# Side-chain chemistry at an antibody interface with CheW

## The starting interface

The starting design is an antibody Fv set against the chemotaxis protein CheW from a Deltaproteobacteria bacterium, with loops from both chains meeting the target.

Target sequence: MASPWLRFKIGDSACAIPLHAVVEVTSAGTPRLIPLVPLRVGGILNVRGEPLPVVNGGVVLSDQPSDIHRHVIVLEHEHARIGILVGHVSRIERTMPSTPADDDAAMSCAHVRWVTDGDERLGLVDPEALFQRATELLTEQRPLMGEEPCQSVF

Starting design: VH: QVQLEQSGAEVKKPGSSVKVSCKASGPNSISRFLSWVRQAPGQGLEWMGRIIPQLDYTNYAQKFQGRVTFTADKSTATSYMELRSLKSEDTAVYYCARVEKGYGTVRFEVWGLGTTVTVSS VL: DIVMTQSPLSLPVIPGEPASISCRSSQSLLVSNGKNGLDWYLQKPGQSPQLLIYLASNRASGVPDRFSGSGSGTDFTLTISRVEAEDVGVYYCLQGLFDEPNTFGGGTKLEIK

Predicted complex (target, then binder):
Amino acid sequence: MASPWLRFKIGDSACAIPLHAVVEVTSAGTPRLIPLVPLRVGGILNVRGEPLPVVNGGVVLSDQPSDIHRHVIVLEHEHARIGILVGHVSRIERTMPSTPADDDAAMSCAHVRWVTDGDERLGLVDPEALFQRATELLTEQRPLMGEEPCQSVF
Amino acid sequence: QVQLEQSGAEVKKPGSSVKVSCKASGPNSISRFLSWVRQAPGQGLEWMGRIIPQLDYTNYAQKFQGRVTFTADKSTATSYMELRSLKSEDTAVYYCARVEKGYGTVRFEVWGLGTTVTVSS
Amino acid sequence: DIVMTQSPLSLPVIPGEPASISCRSSQSLLVSNGKNGLDWYLQKPGQSPQLLIYLASNRASGVPDRFSGSGSGTDFTLTISRVEAEDVGVYYCLQGLFDEPNTFGGGTKLEIK
Repeated sequence: MASPWLRFKIGDSACAIPLHAVVEVTSAGTPRLIPLVPLRVGGILNVRGEPLPVVNGGVVLSDQPSDIHRHVIVLEHEHARIGILVGHVSRIERTMPSTPADDDAAMSCAHVRWVTDGDERLGLVDPEALFQRATELLTEQRPLMGEEPCQSVF
Repeated sequence: QVQLEQSGAEVKKPGSSVKVSCKASGPNSISRFLSWVRQAPGQGLEWMGRIIPQLDYTNYAQKFQGRVTFTADKSTATSYMELRSLKSEDTAVYYCARVEKGYGTVRFEVWGLGTTVTVSS
Repeated sequence: DIVMTQSPLSLPVIPGEPASISCRSSQSLLVSNGKNGLDWYLQKPGQSPQLLIYLASNRASGVPDRFSGSGSGTDFTLTISRVEAEDVGVYYCLQGLFDEPNTFGGGTKLEIK
């Protein structure tokens, strides 16, 4: 059985993530500020009475904050959950394009691989790598060999 | 403490259709992810498929593809399973189950009481 | 589809004795972080199934400590350390991989001698 993908947008960037990795999609609210985490990076949402750490989708994708968030994509790893603030969640795809974008090697990284979808680029997200990146953004720690895994596409 | 309330028993003729309802109630009563499972008399459990209403996503077991339709009414927290072109071997108890998801896996944490569907001429 | 094979089909036990039920899958159920997409369910007479164990070894809420799950990959075991009369019913394993059609084992009927 082919693995379905969830299509969504971060700013103007079209993205997809394997549906099996998505715990849920919920409405974005206004995150509360965490004293040591800049609001442009992330915060905490209250989801049905439970705190959910969230990160800005633009920051996690390309270090460029996105401004408009309609949804949160909830991921889970090692009994922890994190939300990714995204613009719009659109549809489920059963088949994803595999044709690398012209500059795919320069733009791809551990948590996103860029492919061509018609005349547009599509970022195929690796869920575990994205979770790890989002966690790093919320913990104030940067690797000493601070590899920036992705170039900005904005 | 989510509860799943299913519609009552049905007796159907071969070739007809049946539509079973599953209503979620209690805390977090909005159904986000459901599976349907059936059990023929004296037999084991058989997965029929799943629905994620928030994403308009359905996935059916190959055996039922083309004969079954899952729908949901988000405003009433009620989901439906319709099975068409009924045969005698479709006689079974039909369960809905609320699905929890993590690590690319699912588990069926809450089950309805079941709806007995009898197909006989 | 992933085939799930349970043994034994019938398991008569004396109350107070241990019991063990085996489940084998035709493909590995190993997913991320070393987790396995394998659940155990109990269907007591006249009742709906209920979840006992998920991710191979995690007890569901309210499940007594005498139930435990073990195994990885393709071979899994449900163990009841001391069977009680209320444990009577049919036990099913389930592979719960999201990307697969979910399939149940054939069931193991546990009954009191």

Residues are numbered sequentially along each chain, without an antibody numbering scheme. All structures and binding changes here are computed predictions, not measurements.

Heavy-chain CDR2 covers a hydrophobic patch formed by target Pro4, Leu6, Leu19, Val25 and Ile92. Both CDR3 loops converge on target His20, while heavy-chain Tyr103 and light-chain Asn33 reach the target's polar stretch from Glu76 to His79. Each trial mutates the best design so far and is compared with it.

## The CDR3 loops and heavy-chain CDR2

The first trial makes the change heavy-chain p.Gly102Lys, and the predicted hold on the target is far looser. This CDR3 glycine only grazes target Glu76, and the mutant cannot be placed reliably. Although lysine could complement that acid, the loop may lack room or need glycine's backbone freedom.

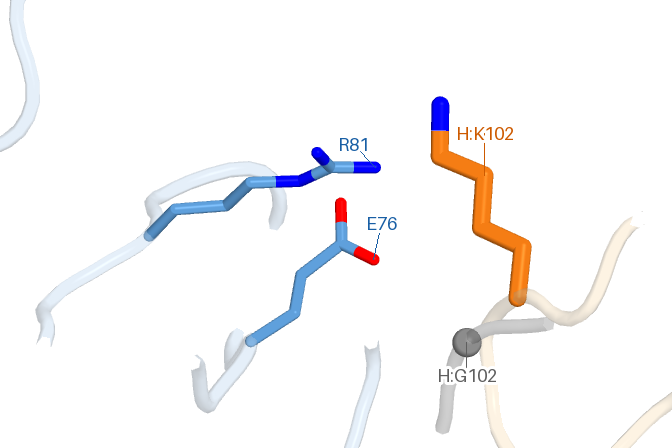
Heavy-chain p.Gly102Lys beside target Glu76 and Arg81, with the old side chain gray, the new one orange and target residues blue. Throughout, dashed lines are the polar contacts of just the one model drawn; only those that persist from model to model count as bonds in the text.

With heavy-chain p.Lys101Gly, the antibody is predicted to bind far less readily. The CDR3 lysine lies against target His20 and hydrogen-bonds to the backbone of target Leu19, His20 and Val22. Glycine leaves no dependable binding arrangement, suggesting that the lysine's amino group anchors the loop among backbone carbonyls.

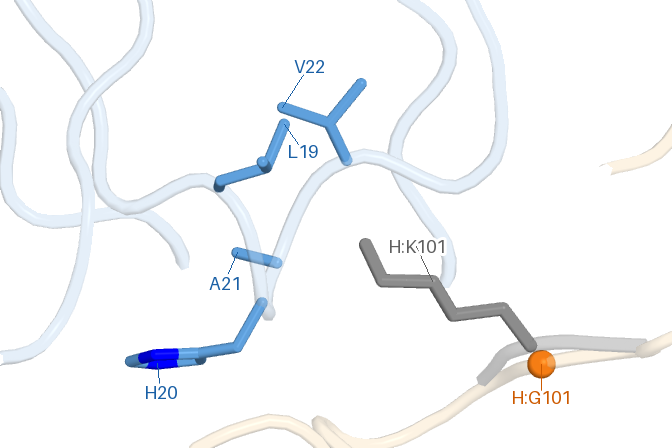
Heavy-chain p.Lys101Gly, overlaid on the earlier design's pose, with target Leu19, His20, Ala21 and Val22.

Light-chain p.Asp99Gly severely undermines the modelled interaction. The CDR3 aspartate nestles against target Ser3 and His20, hydrogen-bonding to both. Glycine has no side chain to bridge them, which may be why the complex becomes uncertain.

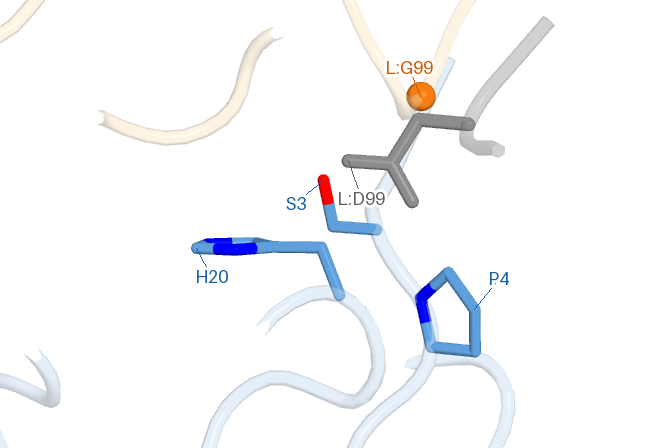
Light-chain p.Asp99Gly with target Ser3, Pro4 and His20.

In CDR2, heavy-chain p.Asn59Trp makes for a much worse predicted binder. Asparagine rests against target Met1, whereas tryptophan yields no trustworthy placement. The indole may be too bulky here.

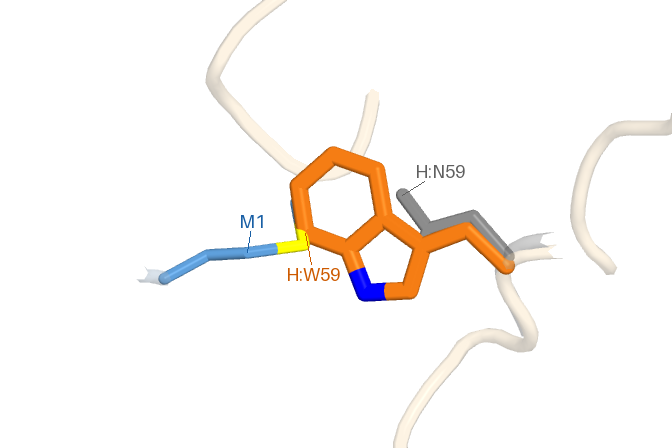
Heavy-chain p.Asn59Trp, overlaid on the earlier design's pose, with target Met1.

Light-chain p.Asp99Glu is strongly unfavorable for predicted binding. Glutamate keeps the charge, yet the model no longer settles on a complex. The extra methylene probably misplaces the carboxylate relative to target Ser3 and His20.

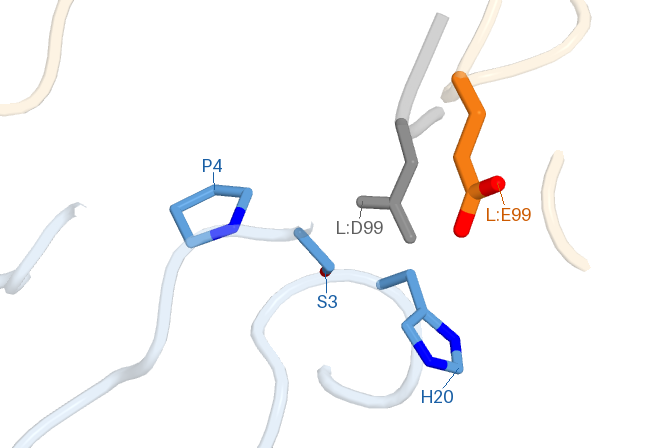
Light-chain p.Asp99Glu with target Ser3, Pro4 and His20.

The next change is heavy-chain p.Tyr57Gln, and the computed hold is much looser. This CDR2 ring covers target Pro4, Leu19 and Ile92. With glutamine the antibody's position is unresolved, plausibly because a flexible amide cannot replace a broad aromatic face.

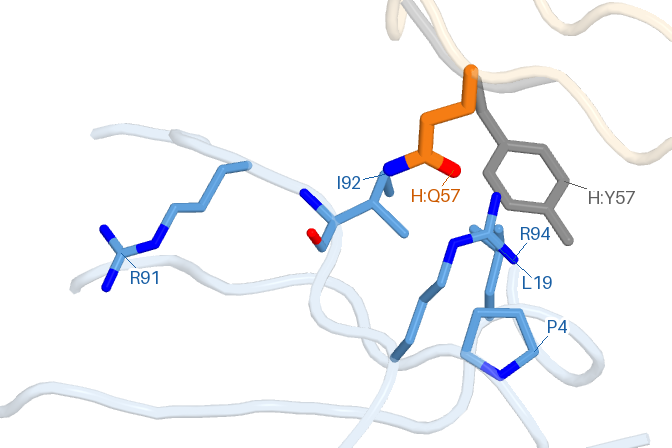
Heavy-chain p.Tyr57Gln, overlaid on the earlier design's pose, with target Pro4, Leu19, Arg91, Ile92 and Arg94.

Carrying heavy-chain p.Asn59Leu, the antibody is expected to bind less readily. Leucine fails to maintain the contact with target Met1. Heavy-chain Tyr103 also leaves target Glu76, and hydrogen bonds from heavy-chain Gly104 and light-chain Asp99 to target His20 disappear, suggesting a wider shift.

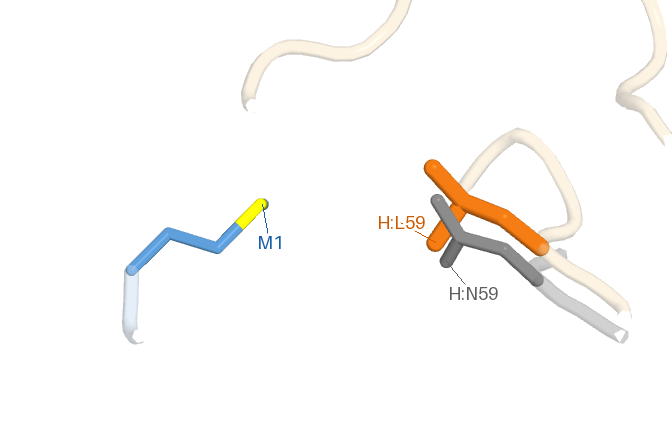
Heavy-chain p.Asn59Leu with target Met1.

Owing to heavy-chain p.Asn59Met, the predicted interaction is badly undermined. Asparagine's contact with target Met1 gives way to an uncertain complex. Aromatic, branched and flexible hydrophobes all fare worse, so this position seems to prefer a compact polar residue, although the Met1 contact does not explain why.

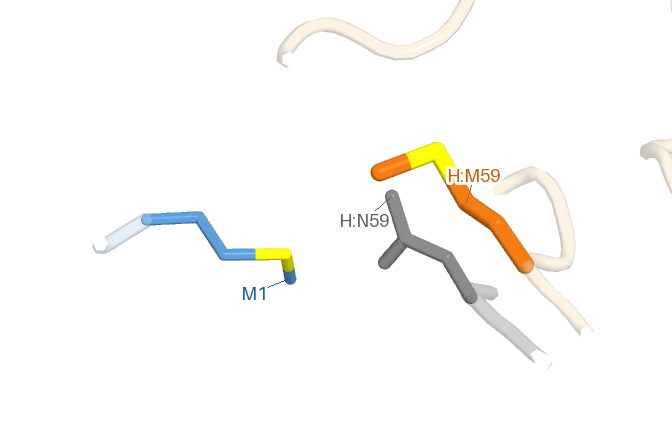
Heavy-chain p.Asn59Met with target Met1.

## Light-chain CDR1

Light-chain p.Ser32Gly makes for an essentially unchanged predicted binder. Serine's faint contact with target Glu128 lapses, while heavy-chain Asn28 comes against target Arg48. The hydroxyl appears to contribute little at this stage, and the starting design remains the best design so far.

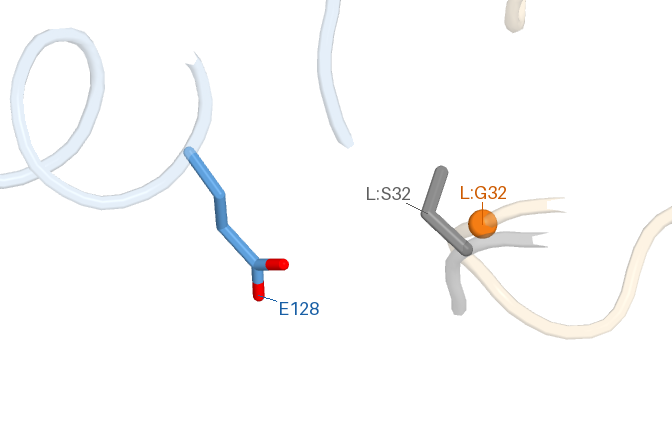
Light-chain p.Ser32Gly with target Glu128.

Light-chain p.Asn33Asp is favorable for predicted binding. Aspartate preserves asparagine's packing and hydrogen bond with target His77, and adds packing against target Glu78 and a hydrogen bond to its backbone. A similarly sized carboxylate is a good acceptor for a backbone amide, which may outweigh the nearby negative charge. The mutation is carried forward.

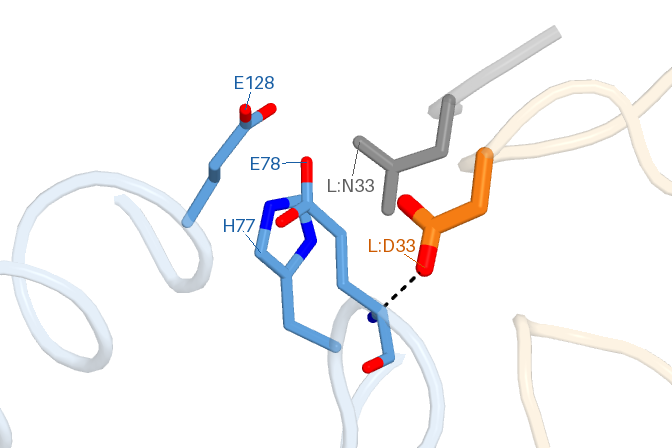
Light-chain p.Asn33Asp with target His77, Glu78 and Glu128.

## Around target Leu19 and His20

With the change heavy-chain p.Tyr57Leu, the modelled hold is far looser. Tyrosine's cover of target Pro4, Leu19 and Ile92 is replaced by no reliable arrangement. Since glutamine also fares badly, the patch seems to need the ring's size and flatness, beyond hydrophobicity alone.

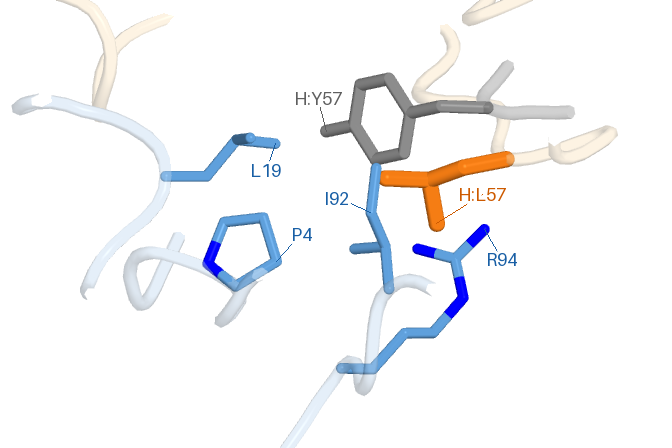
Heavy-chain p.Tyr57Leu with target Pro4, Leu19, Ile92 and Arg94.

Given light-chain p.Asp99Ser, the antibody is predicted to bind less readily. Serine still touches target Ser3 but loses the hydrogen bond to it and all contact with target His20. The backbone hydrogen bond from heavy-chain Thr58 to target Arg94 also goes. Together with glycine and glutamate, this suggests that both aspartate's carboxylate and its length matter.

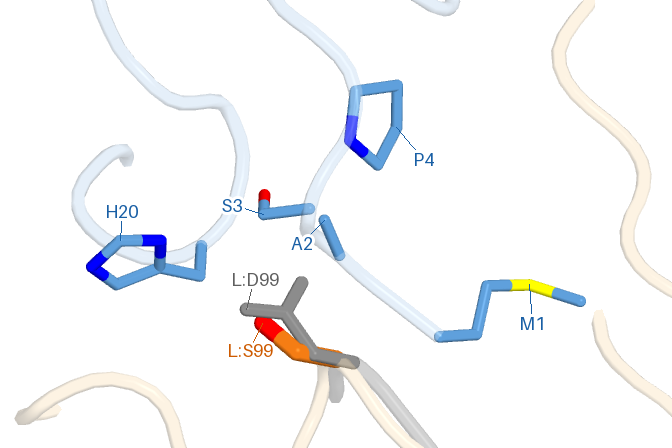
Light-chain p.Asp99Ser with target Met1, Ala2, Ser3, Pro4 and His20.

Heavy-chain p.Lys101Ser greatly undermines the computed interaction, and no convincing complex emerges. Like glycine, serine is presumably too short to reach the backbone of target Leu19, His20 and Val22 as lysine does.

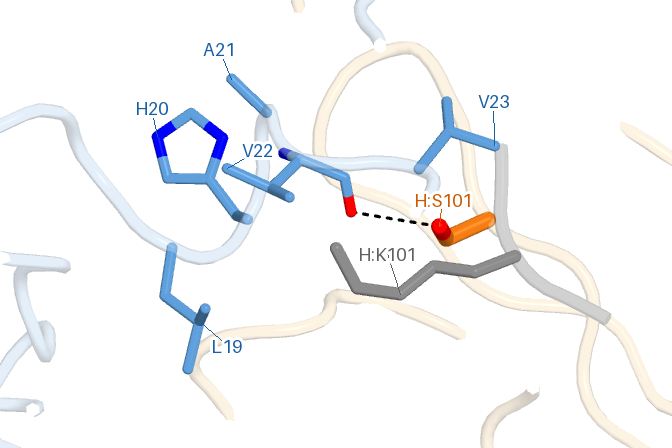
Heavy-chain p.Lys101Ser with target Leu19, His20, Ala21, Val22 and Val23.

## The CDR1 loops

Light-chain p.Lys35Arg makes for a better predicted binder. Lysine hydrogen-bonds to target His79, whereas arginine forms a salt bridge with target Glu76, lies along target Glu78 and hydrogen-bonds to its backbone. The charge is unchanged, so the guanidinium's wider spread of donors probably suits this acidic loop.

The surroundings adjust too. Heavy-chain Glu100 gains a salt bridge with target Arg81, and heavy-chain Lys101 gains contact with target Val22 and a backbone hydrogen bond to Arg81. Hydrogen bonds are lost from heavy-chain Gln54 and Tyr103 to the backbones of target Val25 and His79, respectively, and from light-chain Asp33 to target His77. Arg35 joins Asp33 in the light chain of the best design so far.

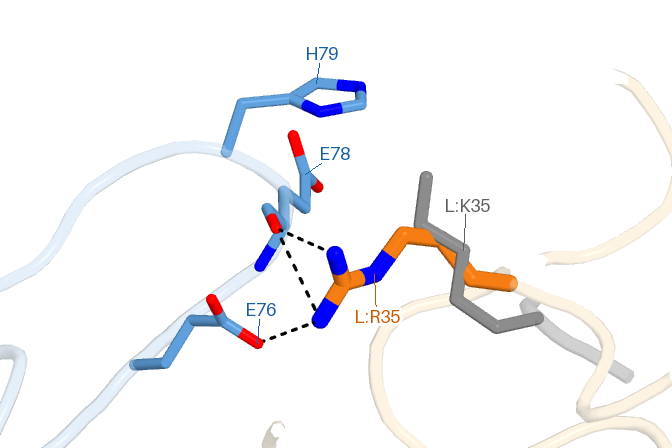
Light-chain p.Lys35Arg with target Glu76, Glu78 and His79.

Heavy-chain p.Asn28Thr is roughly neutral for predicted binding. Asparagine merely brushes target Arg48, and threonine makes no lasting contact. Heavy-chain Tyr57 loses contact with target Arg94, and heavy-chain Arg107 nears the like-charged target Arg81, without evident net cost. The mutation is not kept.

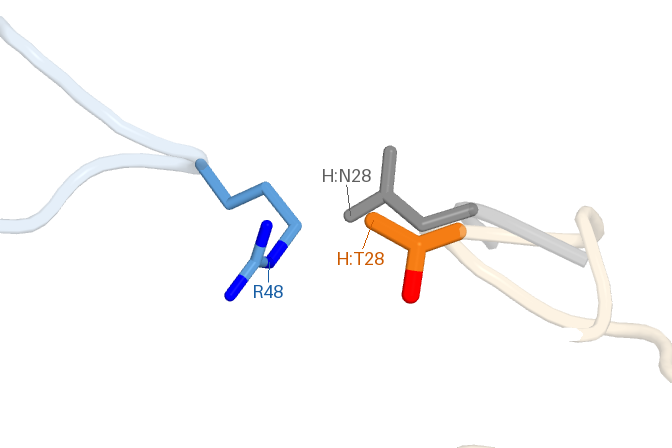
Heavy-chain p.Asn28Thr with target Arg48.

The change heavy-chain p.Asn28Ser leaves the expected hold neither appreciably tighter nor looser. Serine skims target Arg48 as asparagine does, so small polar residues seem interchangeable at this edge. Asparagine stays.

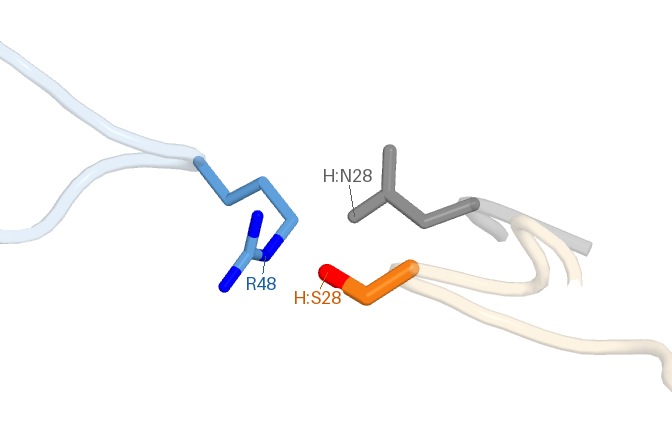
Heavy-chain p.Asn28Ser with target Arg48.

## Heavy-chain CDR3

With heavy-chain p.Gly104Lys, the antibody is predicted to bind more readily. Lysine keeps glycine's backbone-to-backbone hydrogen bond with target His20 and adds packing against that residue, so its long aliphatic stem may supply the benefit. Heavy-chain Gln54 regains its hydrogen bond to the target Val25 backbone. In exchange, heavy-chain Tyr103 loses contact with target His20, light-chain Asp99 loses its hydrogen bond to target Ser3, and heavy-chain Arg107 approaches target Arg81. The mutation is kept.

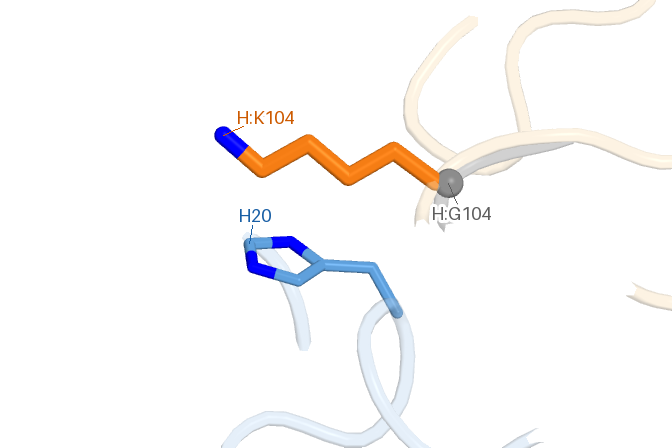
Heavy-chain p.Gly104Lys with target His20.

## The assembled interface

The best design overall combines light-chain p.Asn33Asp and p.Lys35Arg with heavy-chain p.Gly104Lys. It is predicted to bind far better than the starting design, and its interface is modelled with confidence.

Final design: VH: QVQLEQSGAEVKKPGSSVKVSCKASGPNSISRFLSWVRQAPGQGLEWMGRIIPQLDYTNYAQKFQGRVTFTADKSTATSYMELRSLKSEDTAVYYCARVEKGYKTVRFEVWGLGTTVTVSS VL: DIVMTQSPLSLPVIPGEPASISCRSSQSLLVSDGRNGLDWYLQKPGQSPQLLIYLASNRASGVPDRFSGSGSGTDFTLTISRVEAEDVGVYYCLQGLFDEPNTFGGGTKLEIK

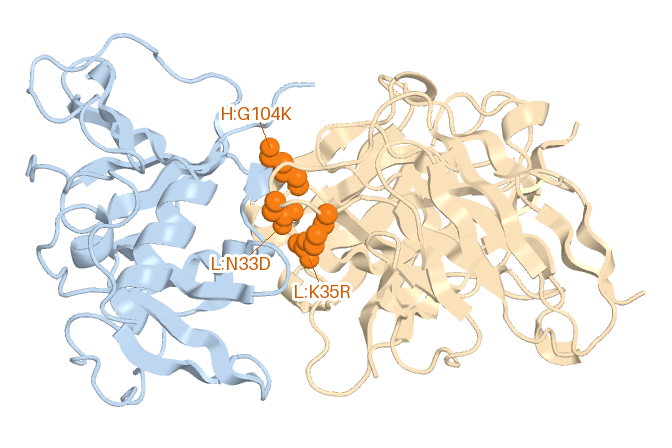
The whole final complex, with the target pale blue, the antibody pale orange and the side chains that differ from the start as orange spheres.

## What CheW wants from a binder

Around target His20, the predictions favor a long donor, heavy-chain Lys101, reaching the target backbone, and a short carboxylate, light-chain Asp99, meeting the histidine. Heavy-chain Lys104 adds packing there. Over target Pro4, Leu19 and Ile92, they favor the aromatic ring of heavy-chain Tyr57. At target Glu76 to His79, they favor a compact acceptor, light-chain Asp33, alongside a guanidinium, light-chain Arg35.

The same predictions argue against shortening heavy-chain Lys101, changing the length or charge of light-chain Asp99, replacing heavy-chain Tyr57 with a smaller nonaromatic residue, or putting large hydrophobes at heavy-chain Asn59. Heavy-chain position 102 is better left as glycine than made lysine, despite the neighboring target acid. Heavy-chain position 28 and light-chain position 32 tolerate the small substitutions tried, with no predicted gain.